Mutating an antibody Fv against a helix-turn-helix protein

The target is a helix-turn-helix domain-containing protein from Oscillospiraceae, or possibly one domain of it.

Target sequence: MKFYEINGKRNLCGDRIREARQKRRLSQSDLCKLLQLRGIMVERDVISRMESGSRIVTDFEAVAIAEVLEVPVLWLLGKE

Starting Fv: VH: EVQLLESGGGLVQPGGSLRLSCAASGFTFSNYYMTWVRQAPGKGLEWVSSITMGGFSTYYADSVKGRFTISRDNSKNTLYLQMNSLRAEDTAVYYCAKEKGYYPSSNVKALWGRGTLVTVSS VL: DIQMTQSPSSLSASVGDRVTITCRASQSVFHLLNWYQQKPGKAPKLLIYAADRLESGVPSRFSGSGSGTDFTLTISSLQPEDFATYYCQQRVFPLLTFGQGTKLEIK

A model of the two together, with the target as the first chain:
Amino acid sequence: MKFYEINGKRNLCGDRIREARQKRRLSQSDLCKLLQLRGIMVERDVISRMESGSRIVTDFEAVAIAEVLEVPVLWLLGKE
Amino acid sequence: EVQLLESGGGLVQPGGSLRLSCAASGFTFSNYYMTWVRQAPGKGLEWVSSITMGGFSTYYADSVKGRFTISRDNSKNTLYLQMNSLRAEDTAVYYCAKEKGYYPSSNVKALWGRGTLVTVSS
Amino acid sequence: DIQMTQSPSSLSASVGDRVTITCRASQSVFHLLNWYQQKPGKAPKLLIYAADRLESGVPSRFSGSGSGTDFTLTISSLQPEDFATYYCQQRVFPLLTFGQGTKLEIK
Repeated sequence: MKFYEINGKRNLCGDRIREARQKRRLSQSDLCKLLQLRGIMVERDVISRMESGSRIVTDFEAVAIAEVLEVPVLWLLGKE
Repeated sequence: EVQLLESGGGLVQPGGSLRLSCAASGFTFSNYYMTWVRQAPGKGLEWVSSITMGGFSTYYADSVKGRFTISRDNSKNTLYLQMNSLRAEDTAVYYCAKEKGYYPSSNVKALWGRGTLVTVSS
Repeated sequence: DIQMTQSPSSLSASVGDRVTITCRASQSVFHLLNWYQQKPGKAPKLLIYAADRLESGVPSRFSGSGSGTDFTLTISSLQPEDFATYYCQQRVFPLLTFGQGTKLEIK
């Protein structure tokens, strides 16, 4: 499977995931645990790669992340 | 002025139905998760239900699951709680609550309405 | 479900006293904990969010501490307007459960 990059990134939301997570004083491991409670079975290194922009964030993952971090989805995607 | 105003409370018999509304103003309603919290007379606060910003997901306390339905209409800035199969133990003041935003651009305080009384008795 | 237990259930204190109320979660809630104040006949008011951050407009005599399972609300010098019931609430979305409350009364 080929993955496309836009401006050197494989997702739109990595920087905002990190920003929102840090504002809530959550470690990457904490965010991982919160996502696992919702059935999204990712490990901490996946969170790290999402935040760096080196891993695709699916629409299901983006919605769950926005819900867990209690931010608007459009804001997470950089569109607000 | 930032406001939440609940309405639709009243006296209803056991087994009856009631629909609560919460009118929001003074903030961007669609940017906030919304919550119903109730308080029986002389008792503590009990979380009832929450709904996500777009209304995609809804969540319920076990005590109301299957009987209550939370919804929202973002075009009308209104939150709803449909209450069916009401029981005496559902008697409470019902509060509509806007959650504090946690993203960096949010300055809006958490806000609670004044509540609406629901009384379930024969 | 995450159970939230407050201690004490009620507390008598005098103006000027330092007051401490505790809240314990049955499992880790990280820093996702709020403290509310409620006066009779009024809606609850948020005091502290994210365990230790003061909400805008709340007097600095209120402070919060803790993480994980054990949390504390402190009022450094009690004022007459602080006699109220206090609730903790865990914020591990979506199940937003409250503690049973602590009533703070005039001694």

The site runs from a basic stretch, K23, R24 and R25, along a helix bearing D30, K33, L34, L37 and R38, to the acidic E67 and E70 and the nonpolar V71, P72 and W75. Target residues have no prefix, while H: and L: mark the binder's heavy and light chains, each numbered sequentially rather than by an antibody scheme. All structures and effects on binding here are computed, not measured. Each step mutates the incumbent, the best design so far.

Step 1. The sequence containing H:P104E and L:D52F is predicted to bind more loosely. H:P104 starts against E19, K23 and W75, and L:D52 forms a salt bridge with R25. The variant cannot be placed reliably. Putting a charge against W75 or removing the partner of R25 could each be responsible, and the starting design stays.

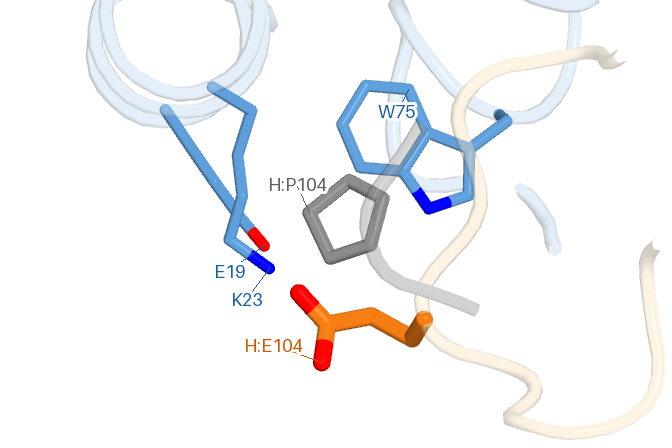
H:P104E near E19, K23 and W75, with the old side chain gray, the new one orange and target residues blue. Only one of the repeated predictions is pictured each time, with dashes for its possible hydrogen bonds; some don't hold up in repeat predictions, and the text doesn't count them.

Step 2. For this binder, H:F56L with L:F93I is computed to be binding-neutral. Neither side chain at H:56 engages the target steadily. The smaller L:I93 keeps E70 but loses E67, while H:M53 picks up E70 and H:Y33 loses its hydrogen bond to the A66 backbone. These shifts may cancel, and neither mutation is kept.

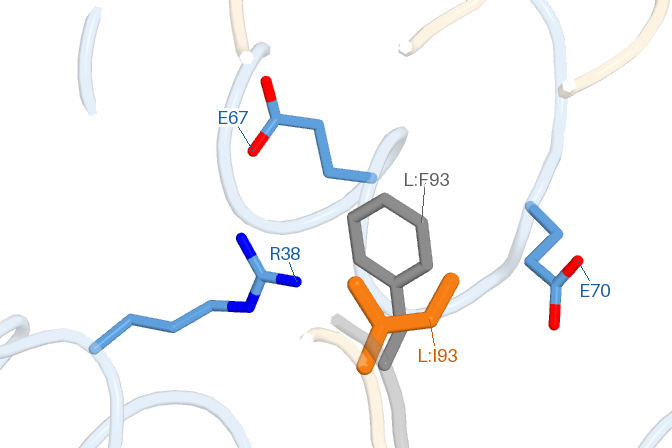
L:F93I with R38, E67 and E70.

Step 3. As a result of H:S105E and L:F30R, predicted affinity decreases sharply. H:S105 only grazes W75, but L:F30 lies across L26, D30, K33 and L34. No dependable pose emerges for the variant, which is dropped. Arginine plausibly sits badly among leucines and beside K33, even with D30 nearby, although the glutamate may also contribute.

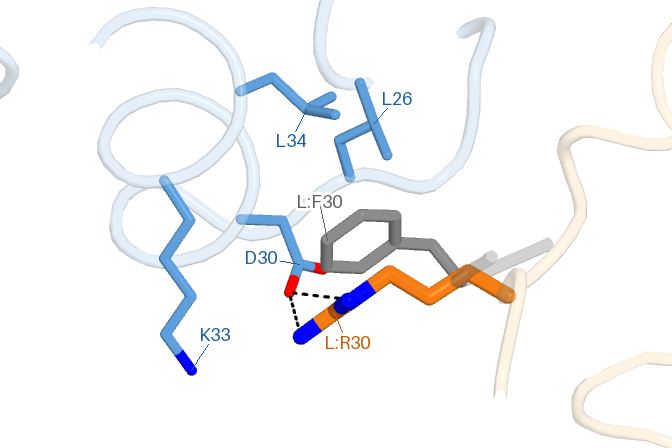
L:F30R beside L26, D30, K33 and L34.

Step 4. The thing to know about H:S57Y with L:F30R is that it weakens the modelled interaction. The pair removes the serine that hydrogen-bonds to E67 and the ring lying on L26 and L34, and again the pose is uncertain. Suspicion falls on L:F30R, though it has not been tested alone. The incumbent stands.

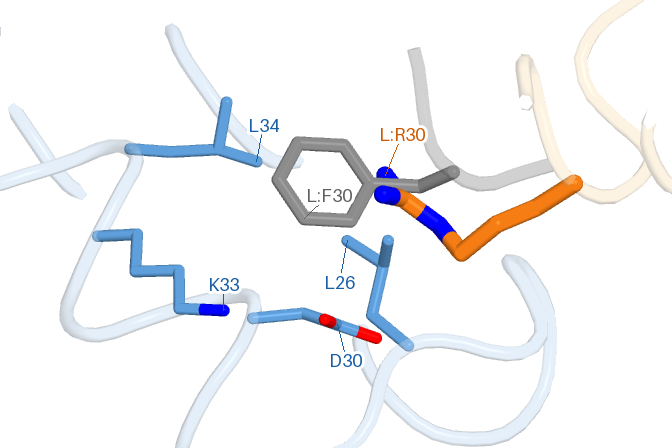
L:F30R and the target's L26, D30, K33 and L34.

Step 5. The sequence containing H:F56Y is expected to bind about as tightly as before. Phenylalanine has no steady contact here, and tyrosine merely brushes E67, while H:M53 gains E70. An extra hydroxyl at the rim seems to offer little, and it is not retained.

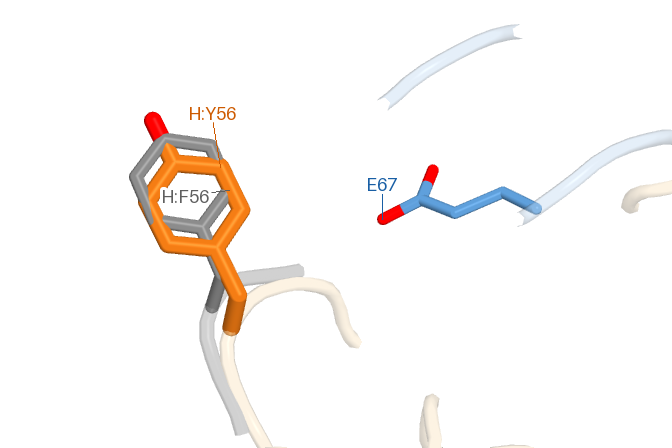
H:F56Y beside E67.

Step 6. For this binder, L:L32I with L:R53I is predicted to be neutral. Packing loosens between L:32 and both R24 and L34, and between L:53 and R25, but a positive charge also leaves the vicinity of R25. The L:A50 backbone gains a hydrogen bond to R25, L:F93 moves from E67 to R38, and H:Y33 loses its bond to A66. The trade looks even, and the incumbent remains.

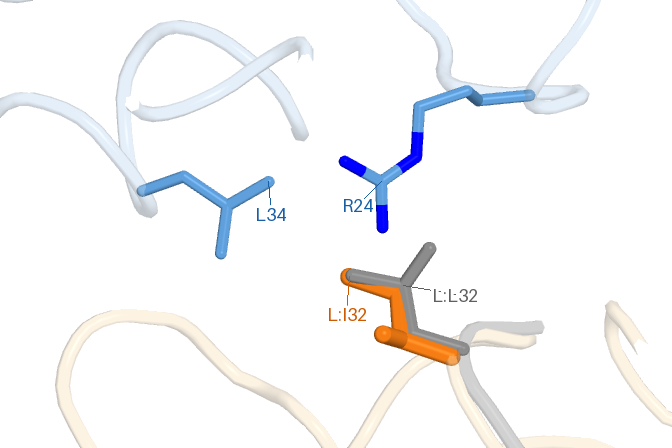
L:L32I with R24 and L34.

Step 7. With H:S57R and L:H31D, computed affinity holds. H:R57 replaces a hydrogen bond to E67 with a salt bridge, and L:D31 replaces packing on R25 with another. The surrounding contacts shift as in step 6. The new ion pairs may barely repay the cost of shedding water, particularly as H:R57 lies near the like-charged R38. Neither is kept.

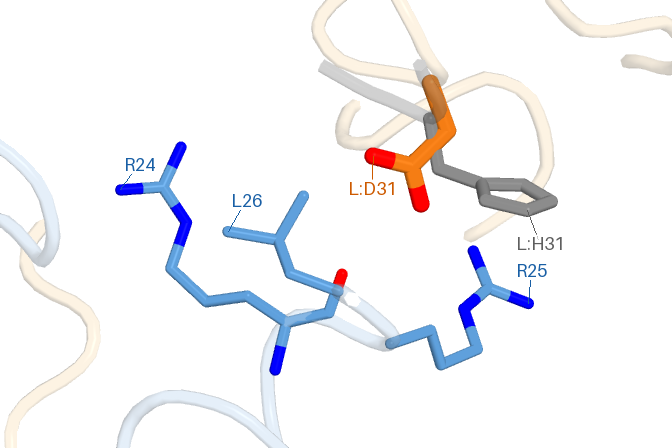
L:H31D near R24, R25 and L26.

Step 8. The thing to know about H:Y33H is that it strengthens the predicted interaction. Histidine keeps the tyrosine's packing on E67 and E70 and its hydrogen bond to the E67 backbone, but gives up the one to A66. H:M53 gains E70, and L:F93 loses E67. The smaller ring may fit better against the two glutamates, though the contacts alone do not explain the gain. This becomes the incumbent.

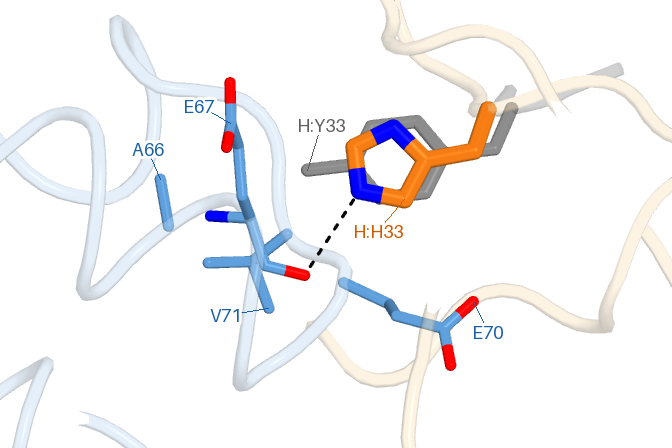
H:Y33H among A66, E67, E70 and V71.

Step 9. The sequence containing L:H31W and L:D52E is predicted to bind far more loosely. Both original residues hold R25, L:H31 through packing and a hydrogen bond to its backbone, and L:D52 through the salt bridge. The variant has no trustworthy pose and is discarded. Since the negative charge survives, the likelier problem is fit, with a bulkier ring or a longer acid crowding R25.

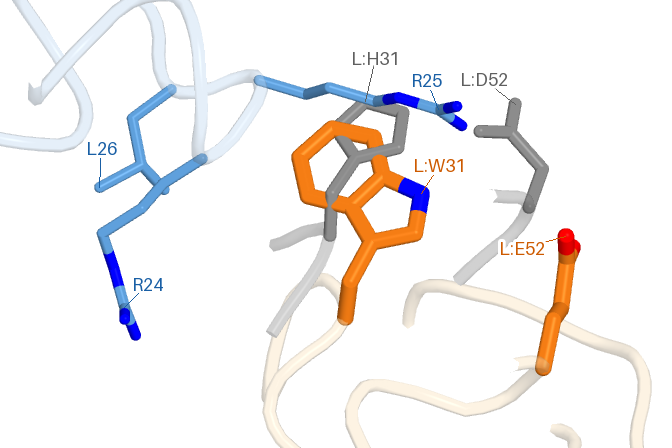
L:H31W and L:D52E with R24, R25 and L26.

Step 10. For this binder, H:F56R with L:L95Q helps predicted binding. Neither position touches the target steadily before or after, so direct contacts give no explanation at this step. Attraction between the arginine and the acidic region around E67 is possible, as is an effect of the glutamine on loop shape. Both are carried forward.

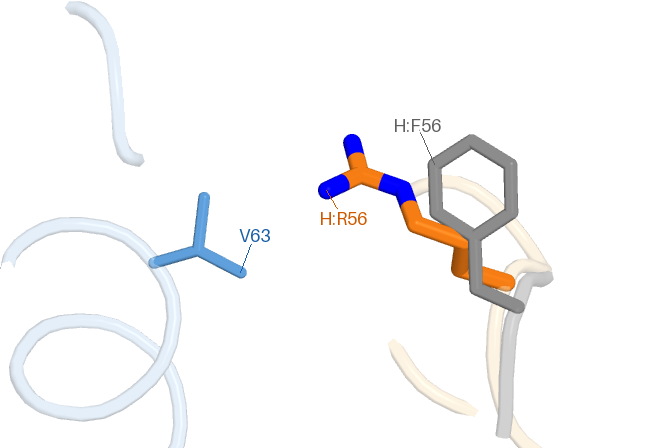
H:F56R near V63.

Step 11. As a result of H:V108T and L:V92W, modelled affinity increases. Where valine only grazes L34, L:W92 spreads over D30, K33, L34 and L37, and its backbone hydrogen-bonds to R38. H:T52 gains a hydrogen bond to E67, and H:Y102 gains packing and a backbone bond with E70. H:P104 lets go of E19, and L:F30 of L26 and K33. A broad indole on the helix's leucines is the likely benefit, although H:T108, with no steady contact, could act indirectly. Both join the incumbent.

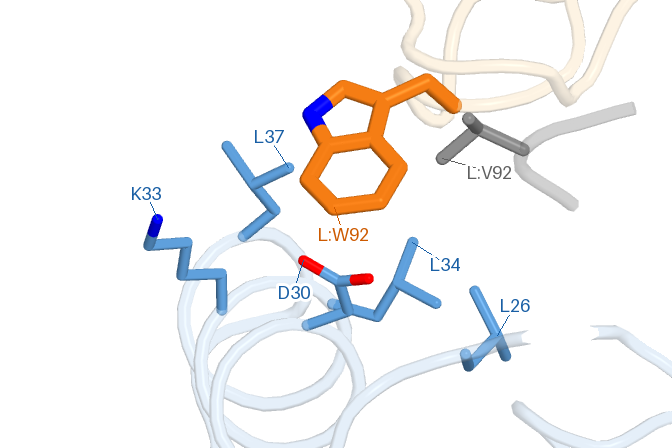
L:V92W with L26, D30, K33, L34 and L37.

Step 12. The point about L:F30L with L:F93Y is that it strengthens the computed interaction. Each position keeps its partner, D30 for L:30 and L37 for L:93, and the neighboring L:P94 now rests against R38. With L:W92 covering the helix, a smaller residue at L:30 may fit more easily, but the two mutations cannot be separated. Both are kept.

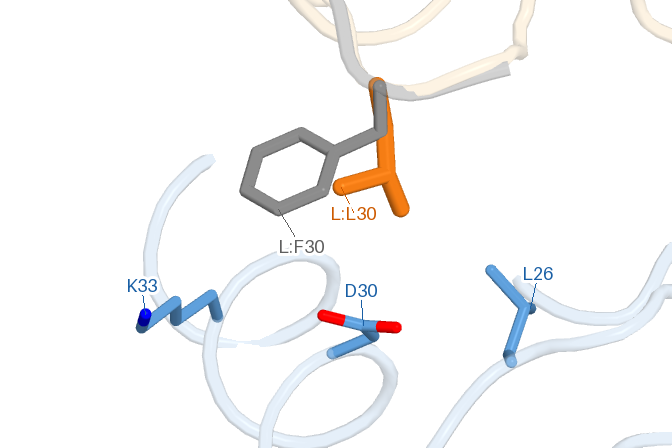
L:F30L beside L26, D30 and K33.

Step 13. The sequence containing L:R53W and L:P94E is expected to bind more loosely. Tryptophan still lies against R25 but loses the arginine's hydrogen bond to the K23 backbone. L:E94 only skims L37 and R38, forming no salt bridge to replace the proline's packing, and the loop may also become more flexible. Either loss could matter, and the pair is dropped.

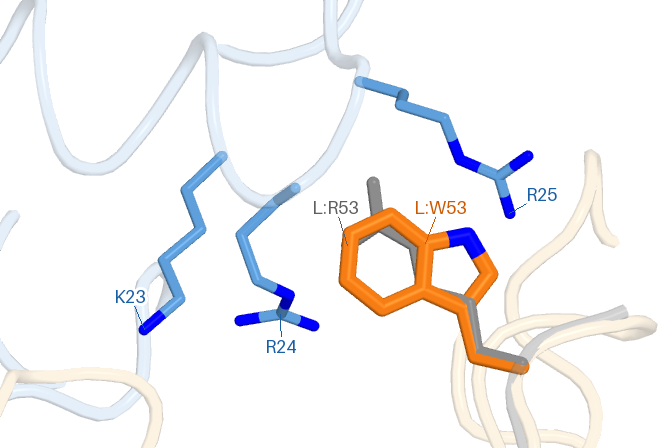
L:R53W with K23, R24 and R25.

Step 14. For this binder, H:K109E is binding-neutral in the prediction. Neither lysine nor glutamate makes a lasting contact with the target, which probably explains why even a charge reversal passes unnoticed. The lysine stays.

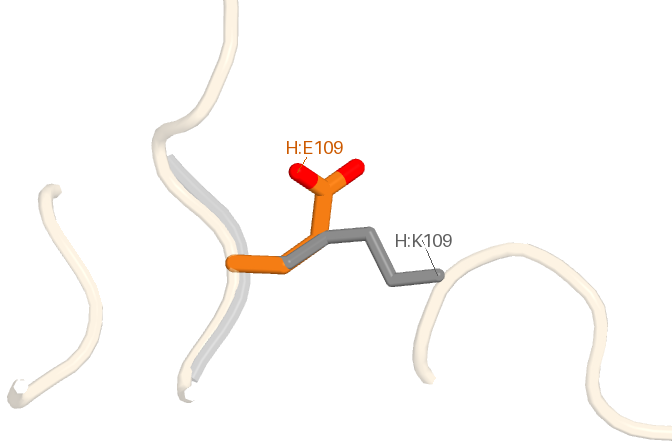
H:K109E, with no target residue close enough to draw.

Step 15. As a result of H:Y59I and H:G101R, predicted affinity decreases. H:59 loses a glancing contact with R38. H:R101 reaches P72, whereas glycine just brushes E70. Although H:Y103 gains A20 and L:P94 gains L37, both H:H33 and H:M53 come away from E70. A long side chain in place of glycine may disturb the heavy chain's seating there. Neither mutation is kept.

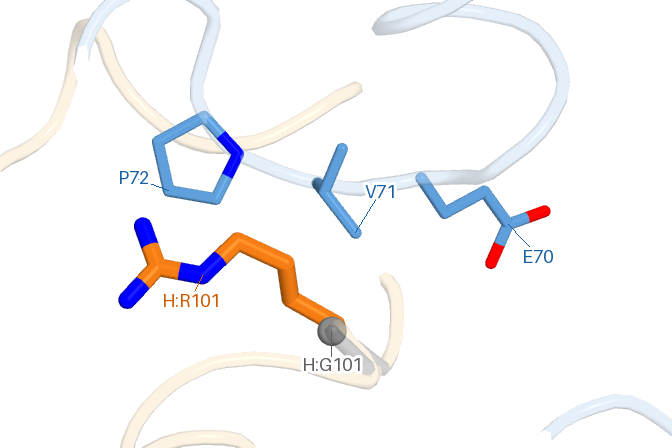
H:G101R near E70, V71 and P72.

Step 16. The thing to know about L:L30E is that it leaves the modelled interaction much as it is. Leucine's packing on D30 gives way to a like charge near that aspartate. The nearby K33 may offset the repulsion, or the position may matter less with L:W92 present. The incumbent keeps its leucine.

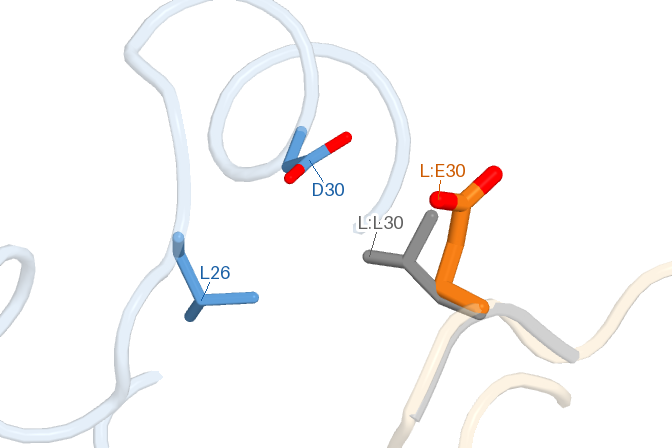
L:L30E with L26 and D30.

Step 17. The sequence containing L:D52R and L:P94E is predicted to bind much more loosely. It replaces the acid paired with R25 by another arginine and removes the proline resting on R38. No reliable pose results, and the variant is set aside. The fall is larger than in step 13, which shares L:P94E, suggesting that charge reversal at L:52 is costly.

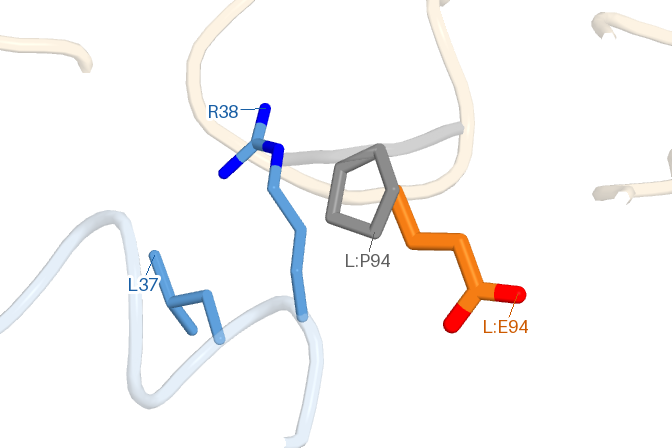
L:P94E with L37 and R38, the variant overlaid on the incumbent's pose.

Step 18. For this binder, H:M53L with L:R53E is computed to be neutral. Methionine packs against E67, E70 and V71, whereas the branched leucine makes only light contact with E67, V71 and V73. L:E53 loses the hydrogen bond to K23 but turns a like-charge encounter with R25 into a salt bridge. Gain and loss may balance, and the incumbent is unchanged.

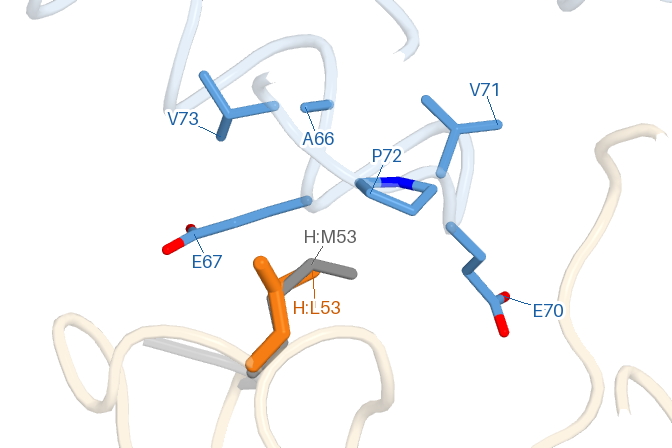
H:M53L among A66, E67, E70, V71, P72 and V73.

The best design is the one from step 12, predicted to bind far better than the start. It carries H:Y33H, H:F56R, H:V108T, L:F30L, L:V92W, L:F93Y and L:L95Q. Its interface is modelled with confidence and includes a salt bridge from H:R56 to E67 that is not evident in step 10.

Final Fv: VH: EVQLLESGGGLVQPGGSLRLSCAASGFTFSNYHMTWVRQAPGKGLEWVSSITMGGRSTYYADSVKGRFTISRDNSKNTLYLQMNSLRAEDTAVYYCAKEKGYYPSSNTKALWGRGTLVTVSS VL: DIQMTQSPSSLSASVGDRVTITCRASQSVLHLLNWYQQKPGKAPKLLIYAADRLESGVPSRFSGSGSGTDFTLTISSLQPEDFATYYCQQRWYPQLTFGQGTKLEIK

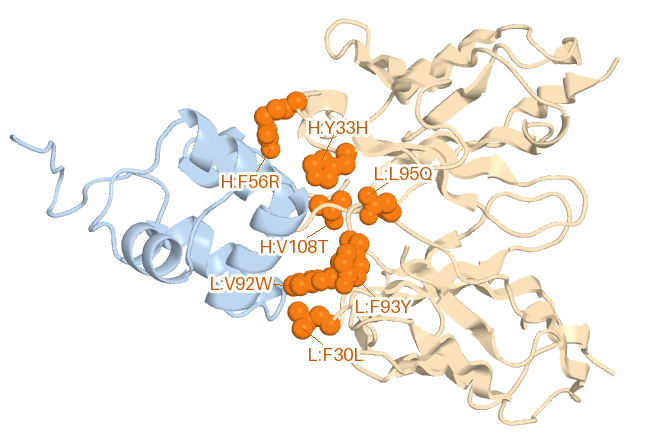
The final complex, with the target pale blue, the binder pale orange and side chains that differ from the start as orange spheres.

The predictions favor a binder that covers three regions. At E67 and E70, they favor histidine at H:33, the only improvement isolated by a single mutation, supported by polar H:T52 and H:R56 and by packing from H:M53 and H:Y102. Next to these, the rings of H:Y103 and H:P104 cover the patch formed by V71, P72 and W75. On the helix from K33 to R38, they favor a large aromatic at L:92, followed by tyrosine and proline. At R25, they favor the short acid L:D52, with a modestly sized residue at L:31.

The mutations to avoid come from pairs, so the blame is tentative: replacing L:D52, even with glutamate, putting tryptophan at L:31 or L:53, putting arginine at L:30 or H:101, and exchanging H:P104 or L:P94 for an acid. Extra salt bridges do not reliably improve predicted binding, and close fit appears to count for more.